Researcher: The target is bacterial tRNA (cytidine(34)-2'-O)-methyltransferase: MFDIVLVQPEIPPNTGNVIRLAANTGARLHLVAPLGFSLADRQLRRAGLDYHALAQVRVHRDWACCCEALGERRSFAFSTRGAVRHTEPRFARDDVLVFGSETAGLPASILEAFPLERRLRLPMRSGARSLNLANAVAIVAYEAWRQLGFEGAQ

The starting minibinder is: MNFEVEFLEEKINDFDEIEIKYKVTYKDDDKDEDEIYYLLSFYDKKEDSYEVLVFKPDGDIIILGLFKRKPNGKSPLEIAKDAFAQFIQ

This is the structural model for those sequences.
């Protein structure tokens, strides 16, 4: 399948929802510290970690550690400042989908390291506020999965 | 199944839960080395229930499961053993 990376997520219920989403799609999930919560956080445990142990979640010390663990992989950054619509790339197995924090998005140093054709955005109506992190991840994960023919789906 | 559970530490966390950390050494006859897992057990006095998190801190933390259990007259160690036994089934 594909990998999902949350860089410095801040809100436990959002991360919990993404954990459930990763389990439902077969995606692998990575969290890049610092996190806005601890793994012992009760809201996280109630929101996501209750889901039976089908998703493998990894927590990385920082972005460099995450990149080292993933190795040479094709990666796409998602940002409201992205130049390319999320539907335009042809996603492939083992692609990496990278998302930022709820309040700040991706740090500029991380986003700017991606080539422009790999900086993606979700379309929004003029004047609309940005989407909730879990919703944005779900939209993108299901687009990528659709392009993969929903492999592994019932 | 052949595994050993070792108590590491106990504290009361920020949510007034009793939190206990264990190390599990799992002996798989098919492998040359023992497998190491960690457990975090959370006891909620208000709900009278345990949640047991299974993970593997292999440099980075890999979360493998979360198991809810009732005390049923069992010790915290027995609860942790039961949770791990459920995980490896």
């Amino acid at each position: 399948m594909f990998d999902i990376v949350l860089v410095q997520p801040e809100i436990p219920p959002n991360t919990g929802n993404v954990i459930r989403l990763a389990a439902n799609t077969g995606a692998r999930l990575h969290l890049v510290a610092p996190l806005g919560f601890s793994l012992a956080d009760r809201q996280l445990r109630r929101a996501g970690l209750d889901y039976h142990a089908l998703a493998q979640v990894r927590v990385h010390r920082d972005w460099a550690c995450c990149c080292e663990a993933l190795g040479e992989r094709r990666s796409f950054a998602f940002s409201t400042r992205g130049a390319v619509r999320h539907t335009e790339p042809r996603f492939a197995r083992d692609d990496v989908l990278v998302f930022g924090s709820e309040t700040a998005g991706l740090p500029a140093s991380i986003l700017e390291a991606f080539p422009l054709e790999r900086r993606l955005r979700l379309p929004m109506r003029s004047g609309a506020r940005s989407l909730n992190l879990a919703n944005a991840v779900a939209i993108v994960a299901y687009e990528a999965w659709r392009q993969l023919g929903f492999e592994g789906a019932q | 199944m052949n595994f050993e559970v070792e108590f590491l530490e106990e504290k009361i966390n920020d949510f007034d839960e009793i939190e206990i950390k264990y190390k599990v050494t799992y002996k798989d006859d098919d492998k040359d080395e023992d497998e190491i897992y960690y457990l975090l057990s959370f006891y909620d006095k208000k709900e009278d229930s345990y949640e047991v998190l299974v993970f593997k801190p292999d440099g980075d933390i890999i979360i493998l499961g979360l198991f809810k259990r009732k005390p049923n007259g069992k010790s915290p160690l027995e609860i942790a053993k039961d949770a791990f036994a459920q995980f490896i089934q």

Modeller: Every structure and binding effect here is computed rather than measured.

Researcher: Is F15K+D44W predicted to bind more tightly or more loosely than the starting design?

Modeller: More loosely. Binder Phe15 originally rests against target Asp41 and Arg42, and binder Asp44 forms a salt bridge with that arginine. The candidate has no reliable placement, perhaps because it removes an acid and adds a lysine near a positive patch.

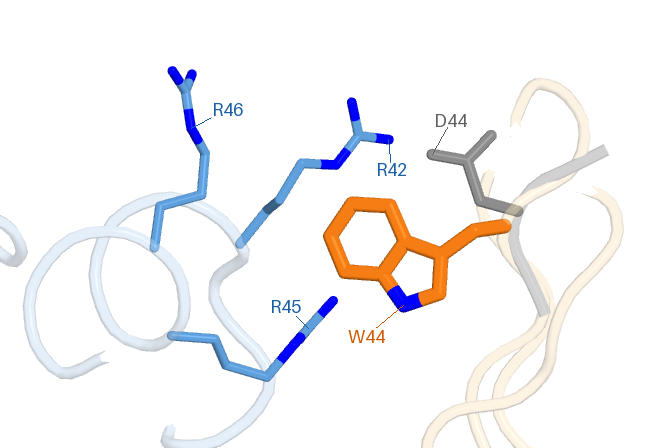
D44W is shown with the old side chain gray, the new one orange, and target Arg42, Arg45 and Arg46 blue. Only one of the repeated predictions is pictured each time, with dashes for its possible hydrogen bonds; the text goes by what most predictions agree on, which may be fewer bonds.

Researcher: What does F42R do to affinity?

Modeller: It reduces predicted affinity. Phe42, on the binder's third strand, lies against target Ala40 and Arg45. The replacement's contacts are uncertain, but an arginine facing another arginine probably brings repulsion.

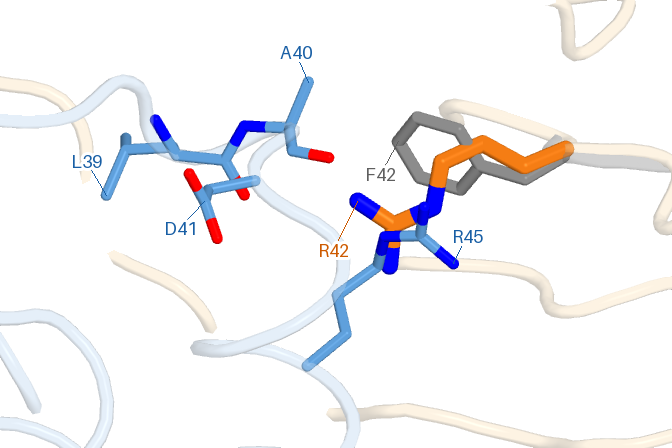
F42R is overlaid on the earlier pose, beside target Leu39, Ala40, Asp41 and Arg45.

Researcher: Is F15D+I61D a stronger binder?

Modeller: No, it is predicted to be weaker, with no dependable pose. Ile61, on the binder's fifth strand, touches target Leu39 and Val59 and pairs with the latter's backbone. A charge may suit that greasy spot poorly, though losing the binder's Phe15 ring could also matter.

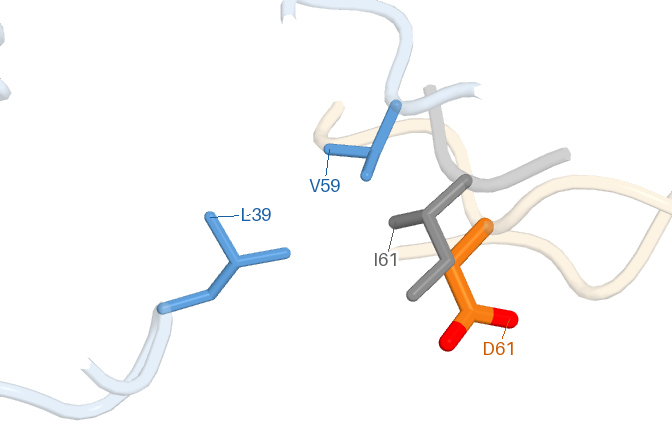
I61D appears with target Leu39 and Val59.

Researcher: Might F15P+E47D bind more poorly?

Modeller: Yes, poorer binding is expected. Both are binder loop positions, but Glu47 has no consistent target contact. The new pose is unresolved; proline may distort the loop as well as removing the ring beside target Arg42.

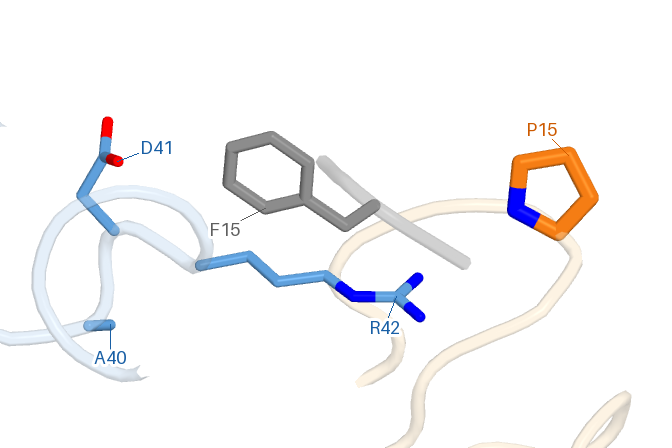
F15P is overlaid on the earlier pose, near target Ala40, Asp41 and Arg42.

Researcher: Does E17Y+I63V make a better binder?

Modeller: No, a worse one in the predictions, with uncertain docking. Binder Glu17 forms a salt bridge with target Arg45, while binder Ile63 nestles against target Leu39, Leu49 and Val57. Losing the charge or shortening the hydrophobic side chain could be responsible.

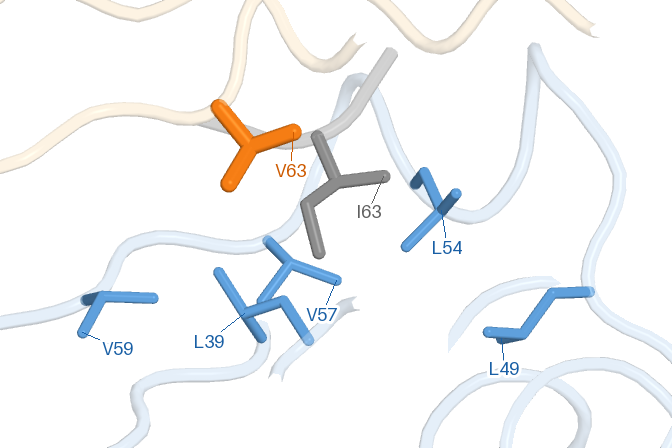
I63V appears among target Leu39, Leu49, Leu54, Val57 and Val59.

Researcher: Does F87Q tighten or loosen binding?

Modeller: It tightens predicted binding, and this candidate replaces the starting design as the current lead. Neither phenylalanine nor glutamine at this binder helix position holds a steady target contact, so the contacts don't explain the gain.

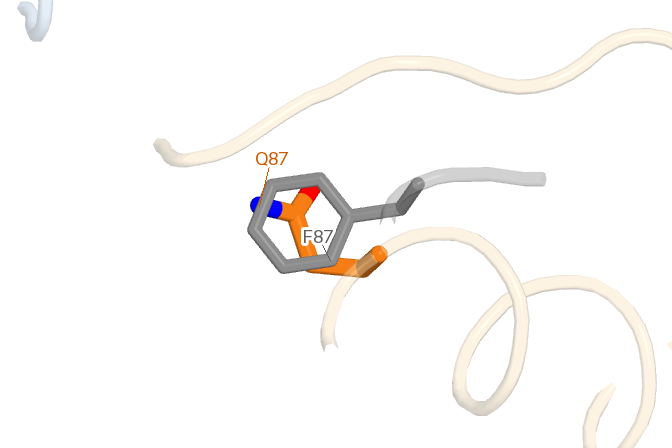
F87Q is shown with no target residue near enough to draw.

Researcher: How does adding L40E+L64A affect affinity?

Modeller: Predicted affinity falls sharply. Binder Leu40 and Leu64, on the third and fifth strands, make no lasting target contacts, and the candidate cannot be placed reliably. The mutations might disturb the binder's own sheet.

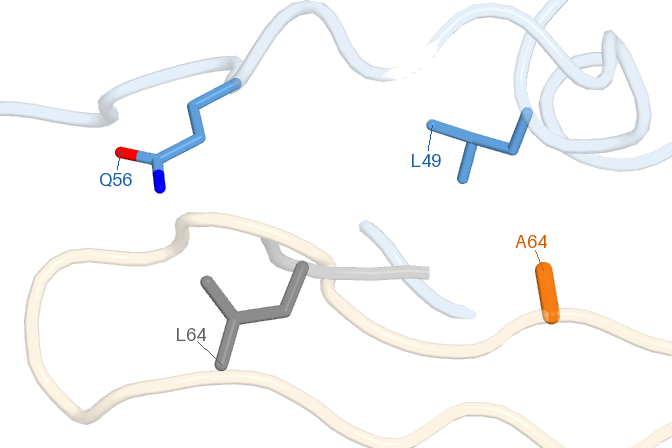
L64A is overlaid on the earlier pose, with target Leu49 and Gln56.

Researcher: Is I62L+L66I stronger than the current lead?

Modeller: No, it is modelled as weaker. On the binder's fifth strand, Ile62 meets target Gln56 and Arg58, and Leu66 meets target Arg45 and Leu49. The new contacts are unclear, but both mutations preserve size and hydrophobicity, suggesting that branching matters at one or both sites.

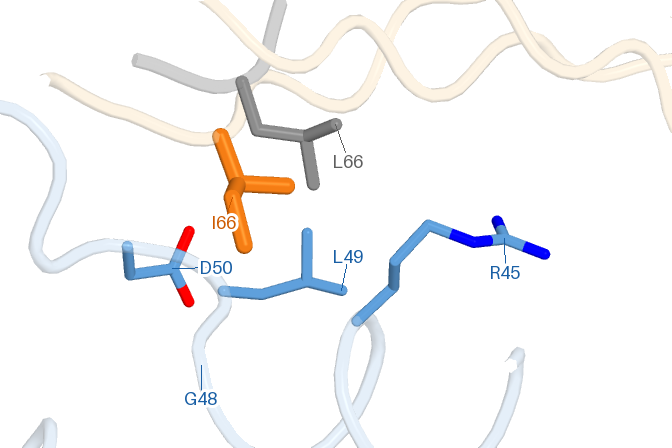
L66I appears with target Arg45, Gly48, Leu49 and Asp50.

Researcher: Might L64A alone bind more poorly?

Modeller: Yes, that is expected, and its pose is doubtful. Binder Leu64 has no steady target contact to lose, so the cause is unclear. The drop is smaller than with L40E+L64A, suggesting that L40E adds harm in that pair.

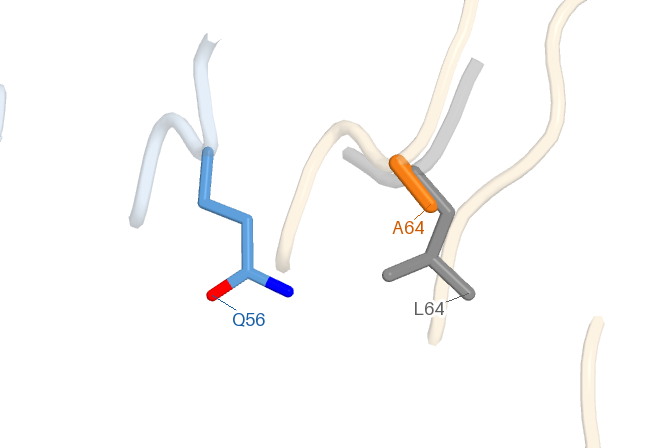
L64A appears beside target Gln56.

Researcher: Does V54T+F67Y improve the binder?

Modeller: Yes, predicted binding improves, and both mutations join F87Q in the current lead. They add hydroxyl groups to the binder's fourth and fifth strands. Neither position consistently touches the target before or after, leaving the gain unexplained.

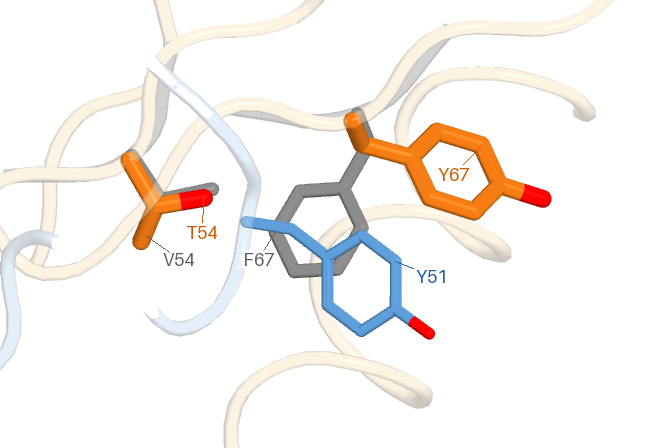
V54T+F67Y is shown with target Tyr51.

Researcher: Would E17Y+E19Y bind more tightly or more loosely?

Modeller: Far more loosely, by prediction, with no settled pose. On the binder's second strand, Glu17 now bridges to target Arg42 and Arg45, while Glu19 only grazes target Ala40. Both candidates containing E17Y fare worse, which points toward the lost charge without isolating it.

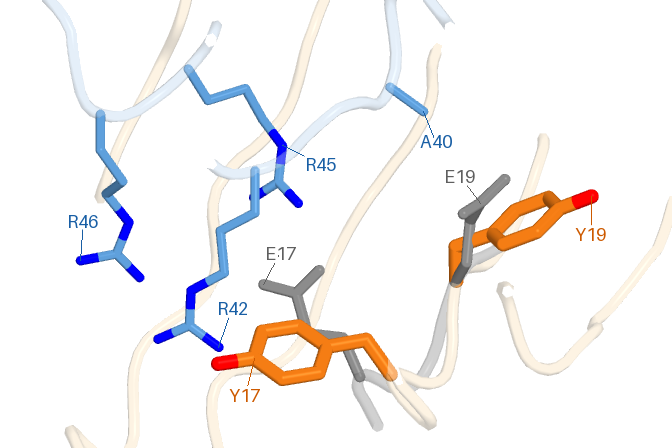
E17Y+E19Y is overlaid on the earlier pose, near target Ala40, Arg42, Arg45 and Arg46.

Researcher: What happens to affinity with E47D+L53F?

Modeller: It drops steeply in the predictions. Binder Glu47 skims target Arg42 and Arg46, and binder Leu53, on the fourth strand, brushes target Leu39. Without a trustworthy new pose, crowding by the ring and the acid's shorter reach are only possibilities.

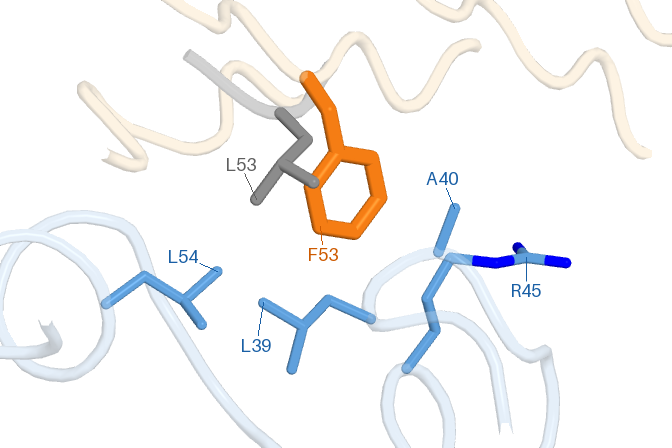
L53F appears with target Leu39, Ala40, Arg45 and Leu54.

Researcher: Is N13H+E51G a stronger binder?

Modeller: No, it is predicted to be much weaker, and its placement is uncertain. Binder Asn13 hardly reaches target Arg45, but binder Glu51 forms salt bridges with target Arg45 and Arg46. Glycine removes that charge and may loosen the fourth strand, though N13H could contribute.

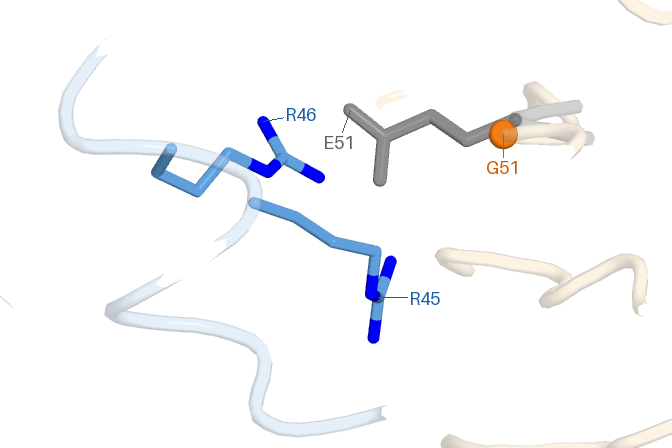
E51G is overlaid on the earlier pose, beside target Arg45 and Arg46.

Researcher: Might F42Y+I62T bind more poorly?

Modeller: Yes, much poorer binding is expected, with no clear docking. Binder Phe42 sits against target Ala40 and Arg45, and binder Ile62 against target Arg58. Each mutation adds a hydroxyl that may be costly to bury.

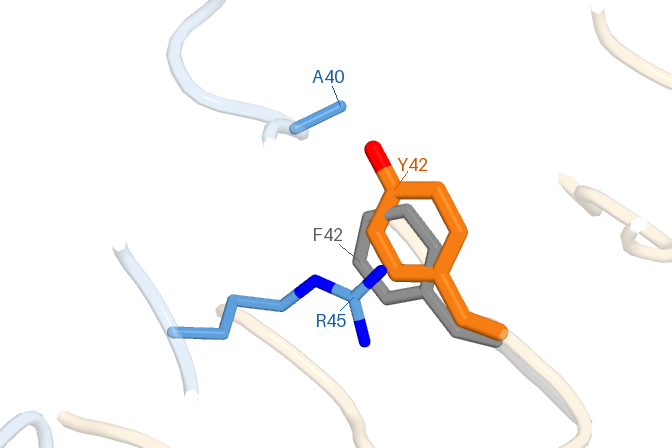
F42Y is overlaid on the earlier pose, with target Ala40 and Arg45.

Researcher: Does I63L make a better binder?

Modeller: No, it is computed to be worse. Binder Leu63 keeps isoleucine's contacts with target Leu39 and Val57, including the backbone hydrogen bond to Val57. Elsewhere, binder Glu51 loses its salt bridge to target Arg46, so the altered shape may subtly change the fit.

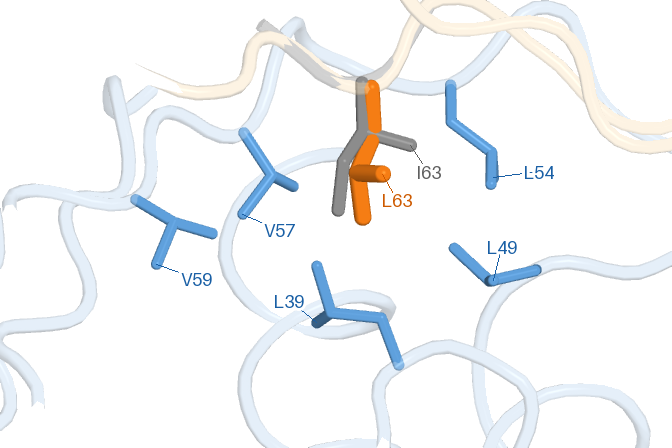
I63L appears among target Leu39, Leu49, Leu54, Val57 and Val59.

Researcher: Does I61S+L64A bind more tightly or more loosely than the current lead?

Modeller: Far more tightly, in the predictions, and both mutations are kept. The pose shifts. Where binder Ile61 touches target Leu39 and pairs with target Val59, Ser61 instead rests against target His60 and hydrogen-bonds to it. Binder Leu64 only brushes target Leu54 and Ala55, whereas Ala64 makes a backbone hydrogen bond with target Val57.

Binder Ser49 gains contact with target Tyr51, and binder Glu51 settles against target Arg45 and Leu49 while losing its bridge to Arg46. Also lost are binder Phe15's contact with target Asp41 and binder Asp60's hydrogen bond to target His60.

The smaller side chains may let the strand slide into a new pairing. L64A alone hurts an earlier lead and I61S never appears alone, so neither can take sole credit.

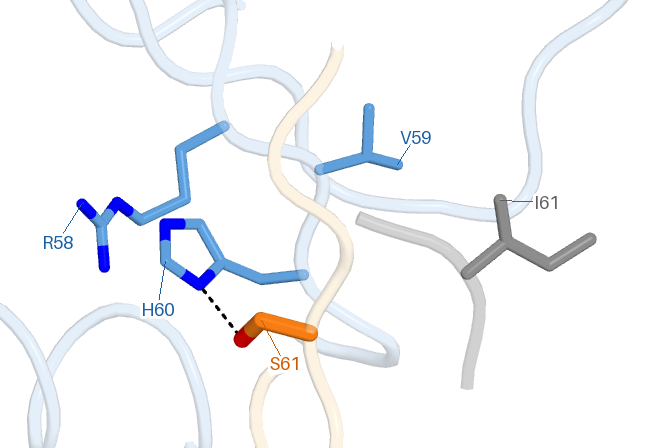
I61S is shown with the old binder overlaid on the new pose, beside target Arg58, Val59 and His60.

Researcher: Which design comes out best overall?

Modeller: The one carrying V54T+I61S+L64A+F67Y+F87Q, which has a confidently modelled interface and is predicted to bind far better than the start: MNFEVEFLEEKINDFDEIEIKYKVTYKDDDKDEDEIYYLLSFYDKKEDSYEVLTFKPDGDSIIAGLYKRKPNGKSPLEIAKDAFAQQIQ

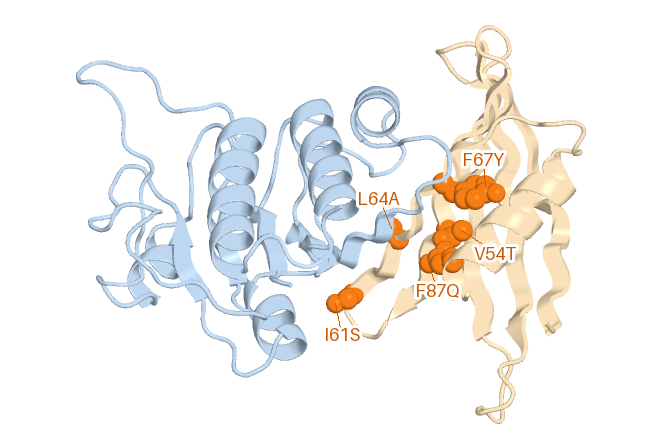
The whole final complex shows the target pale blue, the binder pale orange, and side chains that differ from the start as orange spheres.

Researcher: What does this target want from a binder?

Modeller: The predictions favor a strand paired with the target's own. Binder Asp60, Ile62, Ala64 and Leu66 make backbone hydrogen bonds with target Arg61, Val59, Val57 and Ala55, respectively. That arrangement comes with small side chains at binder positions 61 and 64 together, serine and alanine.

They also favor acids facing the target's arginines: binder Glu17, Asp44, Glu47 and Glu51 around target Arg42, Arg45 and Arg46, and binder Asp58 and Asp60 opposite target Arg58 and Arg61. Hydrophobic side chains complete the fit, with binder Phe15 against target Arg42, binder Phe42 and Leu53 against target Ala40, binder Phe55 against target Leu39, and binder Leu66 against target Leu49.

On the binder, the predictions argue against arginine at 42 and leucine at 63. Paired mutations also caution against removing the acids at 17, 44 or 51, replacing Phe15, enlarging Leu53, charging positions 40 or 61, or reshaping Ile62 and Leu66. These warnings all come from before the pose shift, and as L64A shows, a mutation can fare differently in different company.